The target is a steroid Delta-isomerase from Alphaproteobacteria. The site is a largely aromatic and aliphatic surface formed by strands and a helix, bordered by loops that offer backbone groups and charged side chains.

Target sequence: MTPNDKTALVRTYFERLTASDTDGIVRLFEDDAHVISPFLGKMHAAEFFEKLGNASDASKLTVFDVLLGENGDSAAAHFEYDWTLKSGEQFVFQGVDYFKFGESGRFASMSIFYDTHPVREDVGDKYALA

The binder is an 87-residue helical miniprotein that meets the site mainly through its third and fourth helices.

Starting sequence: SDVERIYELLREPRFDRSIREEAIRILKRLLLRIIEEGPGAPEYIKRMAKAALFELEILEASPPSEEEDERLRYFARKVLEAVERAQ

Backbone model:
Amino acid sequence: MTPNDKTALVRTYFERLTASDTDGIVRLFEDDAHVISPFLGKMHAAEFFEKLGNASDASKLTVFDVLLGENGDSAAAHFEYDWTLKSGEQFVFQGVDYFKFGESGRFASMSIFYDTHPVREDVGDKYALA
Amino acid sequence: SDVERIYELLREPRFDRSIREEAIRILKRLLLRIIEEGPGAPEYIKRMAKAALFELEILEASPPSEEEDERLRYFARKVLEAVERAQ
């Protein structure tokens, strides 16, 4: 796969997530692929996305950047997720998805890193110049 | 408190339907309260609560099973860890 092919695969994931195309999302992942998330741990990718599709009324993904790993086997995407539950409630959150490509060229895994880290509050004081 | 009740539920050796439903209900209530508390909570804990709610809705979209009960226990422990770190 070329760098453009890898970037396109990642952007296709977010496009299909926005379109609520669960079957299309699952086809981007290898059959044994997993999603790794902070509160659920490791889950088969097909299971994760089927459950996400069942829980969601609407999704809007804004992709700020897609970054390719220097060895060609990984990518990361910084995104904002505007998520609507079937209950009608709406939430916005940001994160980074870290993808590993498998030998097939499809995703072997996706790790989710939400923007919940408090470090920003501490770093400013340590390196602040008066 | 909701935190204390979740700890009590996690002591149960097995989840039945009643315990499972109560755990999910209390977890949702806790997370929504954090999100809606406004300027009273730091922004990073509100962001955590949104992420956790996102994953809770994914978890809830499954039929009950022993595997899903263990995942609910894992989820509950991770939420409690995050909330206690913010204290």
């Amino acid at each position: 796969m070329t760098p453009n092919d890898k970037t396109a695969l990642v952007r296709t994931y977010f496009e299909r997530l926005t379109a609520s195309d669960t079957d299309g999302i699952v086809r981007l992942f290898e059959d044994d692929a997993h999603v790794i998330s902070p509160f659920l741990g490791k889950m088969h990718a097909a299971e994760f996305f089927e459950k996400l599709g069942n829980a969601s009324d609407a999704s809007k993904l804004t992709v700020f950047d897609v970054l390719l790993g220097e060895n060609g086997d990984s990518a990361a995407a910084h995104f904002e997720y505007d998520w609507t539950l079937k209950s009608g409630e709406q939430f916005v959150f940001q994160g980074v998805d870290y993808f590993k490509f498998g030998e097939s060229g499809r995703f072997a895994s996706m790790s989710i890193f939400y923007d919940t880290h408090p470090v920003r509050e501490d770093v400013g004081d340590k390196y602040a110049l008066a | 408190s909701d935190v204390e009740r979740i700890y009590e539920l996690l002591r149960e050796p097995r989840f039945d339907r009643s315990i499972r439903e109560e755990a999910i209900r209390i977890l949702k209530r806790l997370l929504l309260r954090i999100i809606e508390e406004g300027p009273g909570a730091p922004e990073y804990i509100k962001r955590m609560a949104k992420a956790a709610l996102f994953e809770l809705e994914i978890l809830e979209a499954s039929p009950p099973s022993e595997e899903e009960d263990e995942r609910l226990r894992y989820f509950a422990r991770k939420v409690l860890e995050a909330v206690e770190r913010a204290q």

All structures and outcomes here come from computation, and none reflects a measured affinity. Each candidate adds substitutions to the best design so far and is compared with it.

## Candidate 1: A51G and R77E

Binder A51, in helix 3, rests against target Y114, while R77 in helix 4 has no steady target contact. The predicted consequence of these substitutions for complex formation is a loss, and the starting design stays. G51 forms a backbone hydrogen bond to target Y114. Glycine may cost helix stability, but its effect cannot be separated from the charge reversal.

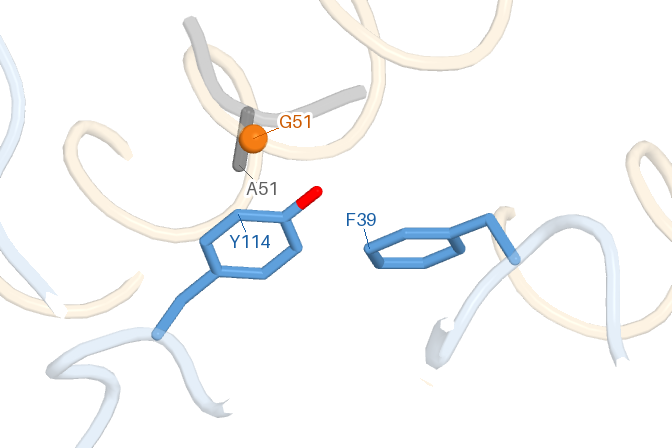
A51G beside target F39 and Y114, with the old side chain gray, the new residue orange and target residues blue. Throughout, dashed lines are the polar contacts of just the one model drawn; only those that persist from model to model count as bonds in the text.

## Candidate 2: R47N and A61E

In helix 3, binder R47 forms a salt bridge with target D115 but lies near the like-charged R120. Binder A61 touches target K51 and N54. In silico, affinity improves, and this becomes the best design so far. N47 lies against target P118, and E61 extends its position's contacts to target A55. Relief of repulsion and an acid placed near a lysine may both help, though neither is isolated.

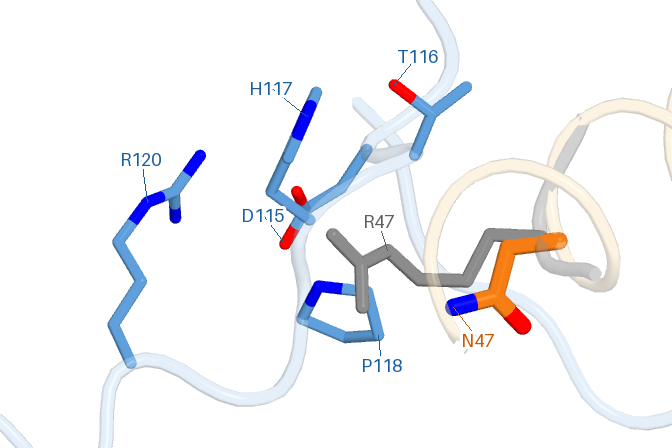
R47N with target D115, P118 and R120.

## Candidate 3: E55G and F75N

Binder E55, midway along helix 3, hydrogen-bonds to target S37 and Y114 and to the backbone of F39 and L40. Binder F75, in helix 4, leans on target F39. After these substitutions, the binder is predicted to bind far more loosely, and both are dropped. G55 only grazes the loop, while N75 hydrogen-bonds to the target F39 backbone. That bond probably cannot replace the glutamate's network.

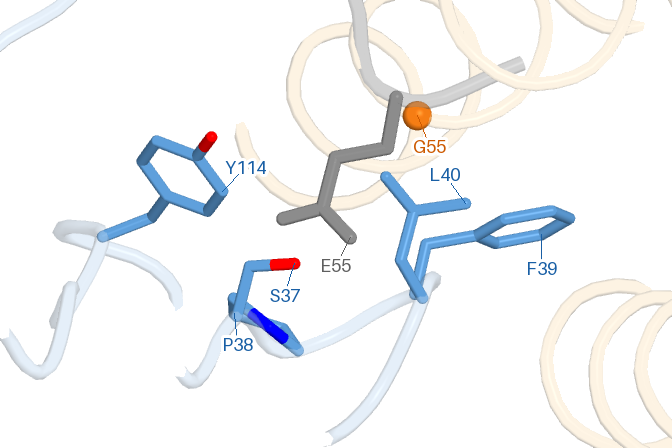
E55G with target S37, F39, L40 and Y114.

## Candidate 4: Y44R and M48Q

Early in helix 3, binder Y44 touches target T116 and H117, and binder M48 touches target F39. With this pair included, the binder is expected to track the best design so far closely, so that design stays. R44 keeps the tyrosine's partners, and Q48 moves to target T116. Neither original side chain appears essential.

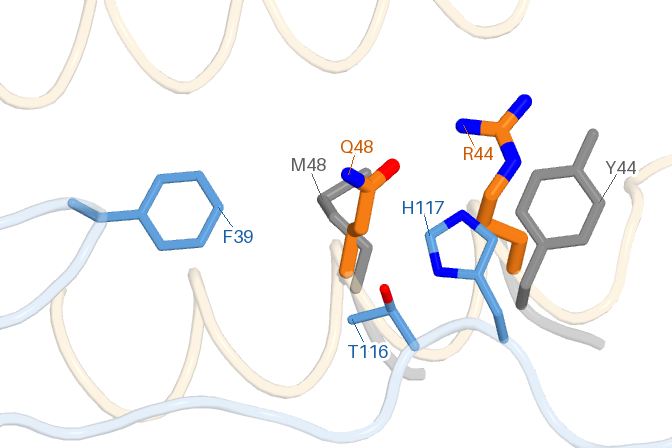
Y44R and M48Q with target F39, T116 and H117.

## Candidate 5: G38M, M48Q and A51G

Binder G38 is a loop residue without steady target contact, while M48 and A51 touch target F39 and Y114, respectively. The variant's modelled grip is tighter than before, and all three substitutions are carried forward.

M38 gains no steady partner, Q48 only brushes the target, and the G51 backbone hydrogen-bonds to target Y114. Binder N47 and K50 now reach target F93, and N47 bonds to the target Q94 backbone. Removing the alanine methyl may let the helix settle closer. However, A51G also appears in a loss and M48Q in a tie, so no single substitution earns the credit.

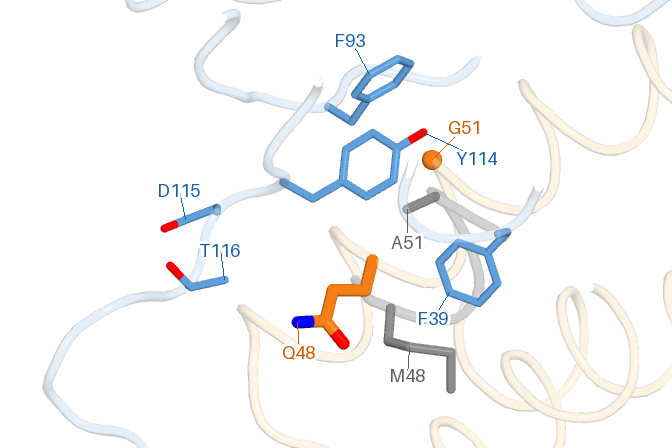
M48Q and A51G with target F39, F93, Y114 and T116.

## Candidate 6: Y44W, N47Y and F54W

Binder Y44 now touches target R120, and binder N47 bonds to the target Q94 backbone. F54, in helix 3, sits among target F48, L52, Y81, W83 and F93. The predicted strength of binding shrinks, and the variant is set aside. W54 adds contact with target I112 and a hydrogen bond to Y81, but binder W44 disengages and Y47 loses the backbone bond. Those losses, or crowding by the indole, may outweigh the additions.

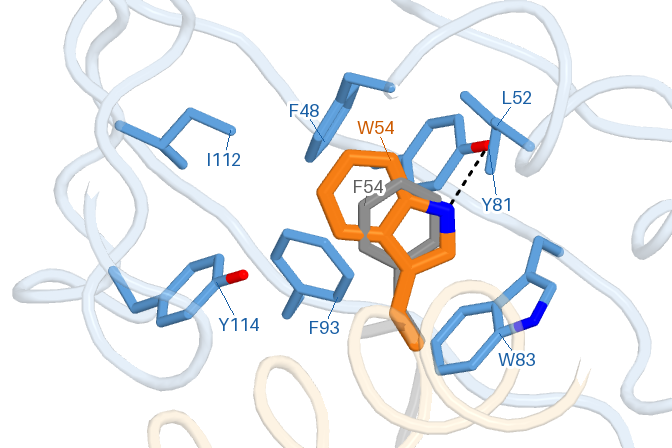
F54W with target Y81, W83, F93 and I112.

## Candidate 7: E57A and Y74F

E57, in helix 3, touches target W83 and L85 and bonds to the K86 backbone. Binder Y74, in helix 4, covers target F39, L40 and G41. The computed consequence for complex formation is no appreciable difference, and neither substitution is kept. F74 retains the loop contacts, and A57 touches only target W83. A salt bridge from binder E61 to target K86 also disappears, suggesting that links to this lysine are dispensable.

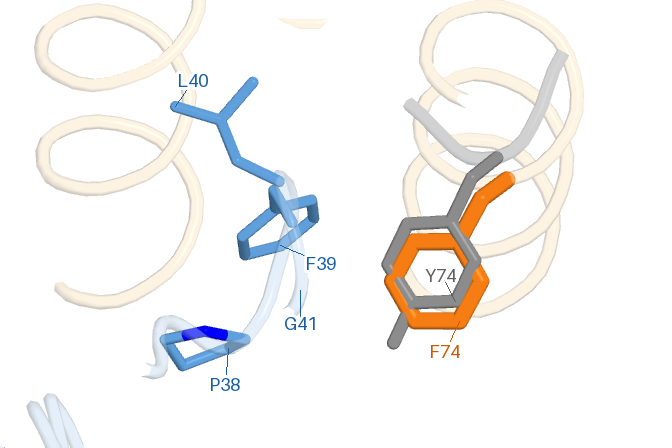
Y74F with target F39, L40 and G41.

## Candidate 8: Y7R, P63G and Y74F

Binder Y7 in helix 1 and P63 in a loop lack steady target contacts, whereas Y74 lies along the target's F39 loop. In silico, affinity is on par with the best design so far, which stays. F74 again preserves the packing, so the ring seems sufficient without its hydroxyl.

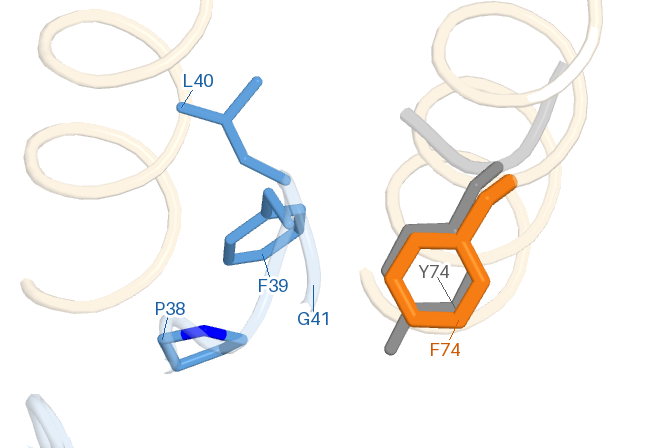
Y74F beside target P38 through G41.

## Candidate 9: S18A and L72M

Neither S18 in helix 2 nor L72 in helix 4 steadily touches the target. After these substitutions, the binder is predicted to bind much as before, and they are not adopted. The new side chains also lack steady partners, which probably explains the tie.

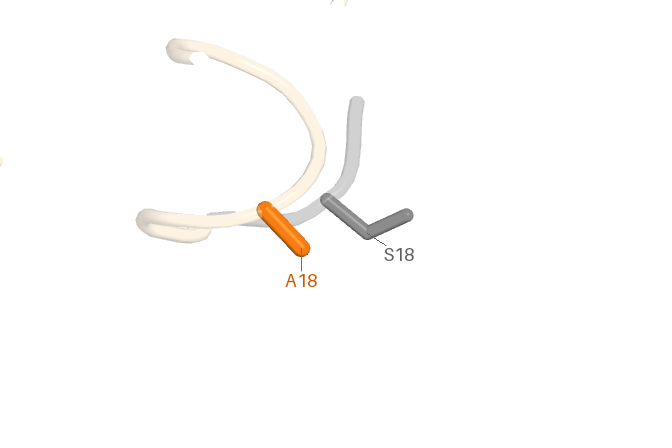
S18A, with no target residue near enough to be drawn.

## Candidate 10: K28W and I58E

K28, in helix 2, has no steady target contact. I58, in helix 3, nestles among target L40, M43, F48, K51 and L52. With this pair included, the binder is expected to underperform the best design so far by a wide margin, and both are dropped. W28 reaches target L85, while E58 remains in mostly nonpolar surroundings. Stripping water from a carboxylate there is a likely penalty, although W28 may contribute.

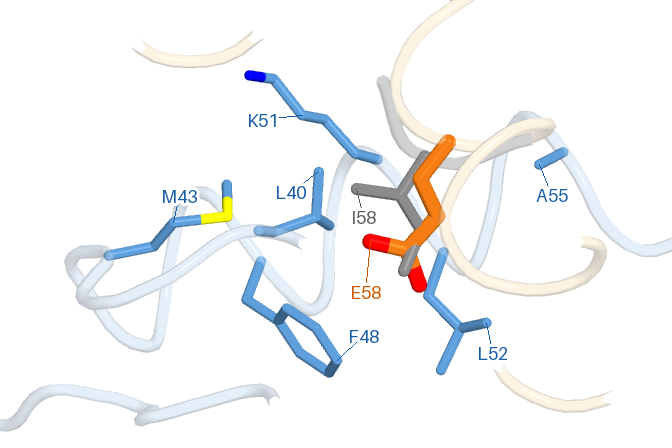
I58E with target L40, M43, F48, K51 and L52.

## Candidate 11: A52R and L53Y

In helix 3, binder A52 touches target F39, and binder L53 touches target W83 and F91. The variant's modelled grip is much looser than before, and it is discarded. R52 forms a salt bridge with target D115, and Y53 trades target W83 for L85. The binder shifts and loses salt bridges to target K51 and K86, suggesting that the larger side chains do not fit the earlier arrangement.

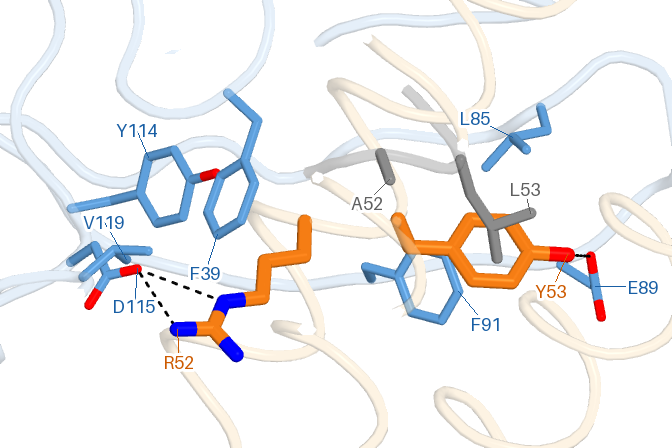
A52R and L53Y with target F39, L85, F91 and D115.

## Candidate 12: D16P, K78R and R85A

Binder D16 in a loop and R85 in helix 4 have no steady target partners, while K78 in helix 4 rests on target F39. The predicted strength of binding persists, and the best design so far is unchanged. R78 also rests on target F39, so either long, basic side chain seems to serve.

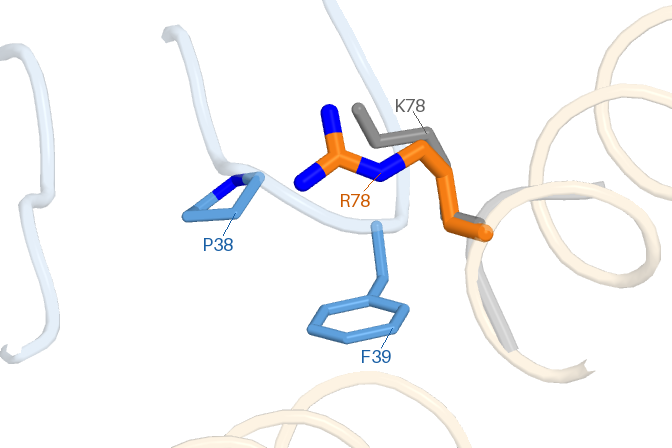
K78R with target P38 and F39.

## Candidate 13: Q48Y and F54H

Binder Q48 skims the target, and F54 occupies its aromatic pocket. The predicted consequence for complex formation is a loss, so neither substitution is kept. Y48 lies against target F39, Y114 and D115. H54 hydrogen-bonds to target Y81 but loses target F48, and the bond from binder G51 to target Y114 disappears. Histidine may be too polar for the pocket, or the new tyrosine may disturb the helix's seating.

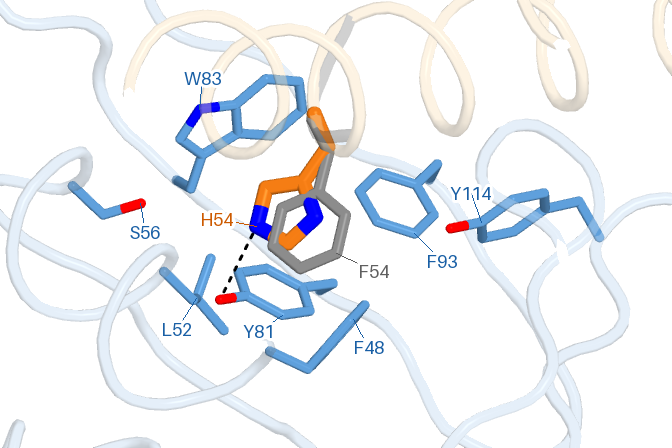
F54H with target F48, L52, Y81, W83 and F93.

## Candidate 14: Q48W, E55W and Y74F

Binder Q48 makes only glancing contact, E55 hydrogen-bonds to target Y114 and the F39 loop, and binder Y74 covers that loop. In silico, affinity declines sharply, and the variant is dropped. W48 touches target F39 and T116, W55 reaches target F48 and I112, and F74 retains only target F39. The glutamate's hydrogen bonds are gone, as with E55G, and extra nonpolar contact apparently cannot compensate.

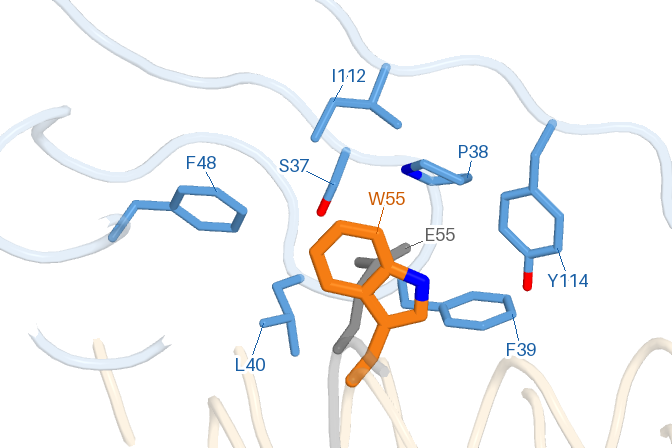
E55W with target S37, F39, L40, F48, I112 and Y114.

## Candidate 15: F54L and F75I

Binder F54 fills the aromatic pocket, and F75 touches target F39 and L40. After these substitutions, the binder is predicted to bind about as before, and the best design so far stays. L54 keeps the pocket contacts except target F48, while I75 keeps target F39. Nonpolar character may matter more than aromaticity at both positions.

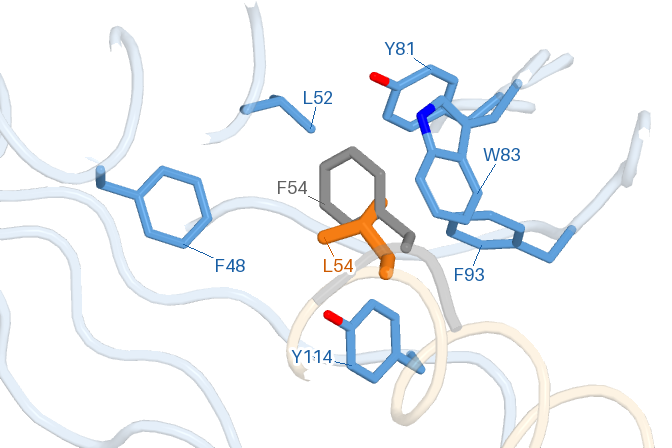
F54L with target F48, L52, Y81, W83 and F93.

## Candidate 16: E61S and K78M

Binder E61 touches target K51, N54 and A55 and pairs with K86, while binder K78 rests on target F39. With these substitutions included, the binder is expected to fall far short of the best design so far, and both are dropped. S61 scarcely reaches target K51, whereas M78 keeps its partner. Since the salt bridge vanishes harmlessly in other candidates, lost packing at position 61 is a likelier cause, though K78M cannot be excluded.

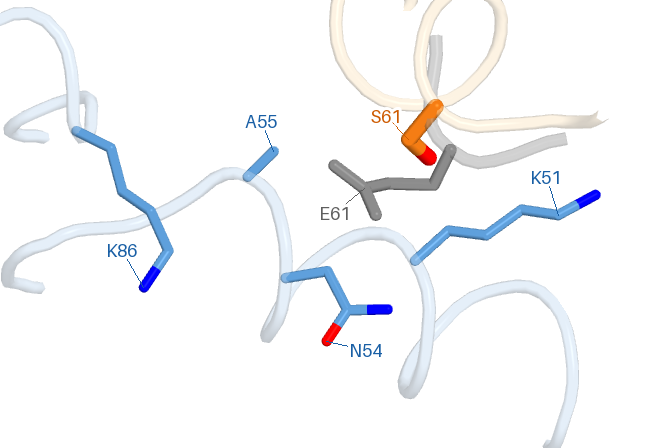
E61S with target K51, N54, A55 and K86.

## Candidate 17: Y44Q, Q48M and L53A

Binder Y44 touches target R120, binder Q48 grazes the surface, and binder L53 lies against target W83 and F91. The variant's modelled grip is far looser than before, and it is not kept. Q44 meets target D115, and M48 meets target F39, D115 and T116. A53 loses target W83, and salt bridges to target K51 and K86 disappear. Shortening the leucine plausibly removes useful packing, but its share is not isolated.

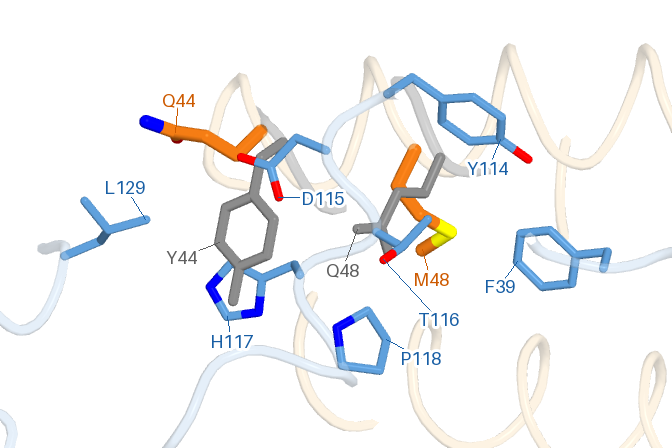
Y44Q and Q48M with target F39, D115 and T116.

## The resulting design

The overall best is candidate 5, which carries G38M, R47N, M48Q, A51G and A61E. It is predicted to bind far better than the starting design, and its interface is modelled with confidence.

Final sequence: SDVERIYELLREPRFDRSIREEAIRILKRLLLRIIEEMPGAPEYIKNQAKGALFELEILEESPPSEEEDERLRYFARKVLEAVERAQ

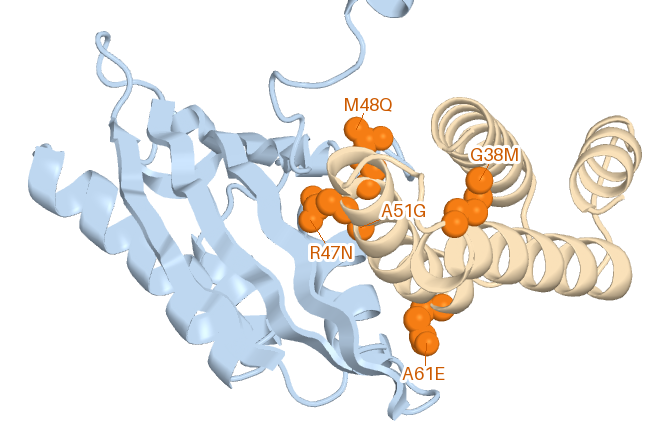
The final complex, with the target pale blue, the binder pale orange and side chains that differ from the start as orange spheres.

## What the target wants

Because the substitutions come in groups, preferences at single positions remain inferences. The predictions favor an interface carried by binder helix 3. Glutamate at 55 bonds to target S37, Y114 and the F39 loop backbone. Around it, the binder does best with nonpolar side chains: leucine at 53, phenylalanine or leucine at 54, and isoleucine at 58. Small residues at 51 and 52, asparagine at 47 and glutamate at 61 complete the favored combination. From helix 4, an aromatic ring at 74, a nonpolar residue at 75 and lysine or arginine at 78 cover the target's F39 loop.

The predictions disfavor variants that replace binder E55, put an acid at 58, enlarge 52, swap leucine 53 for alanine or tyrosine, or place serine at 61. Tryptophan and histidine at 54 also accompany predicted losses despite gaining a hydrogen bond, so a new contact seems worthwhile only when the surrounding fit is preserved.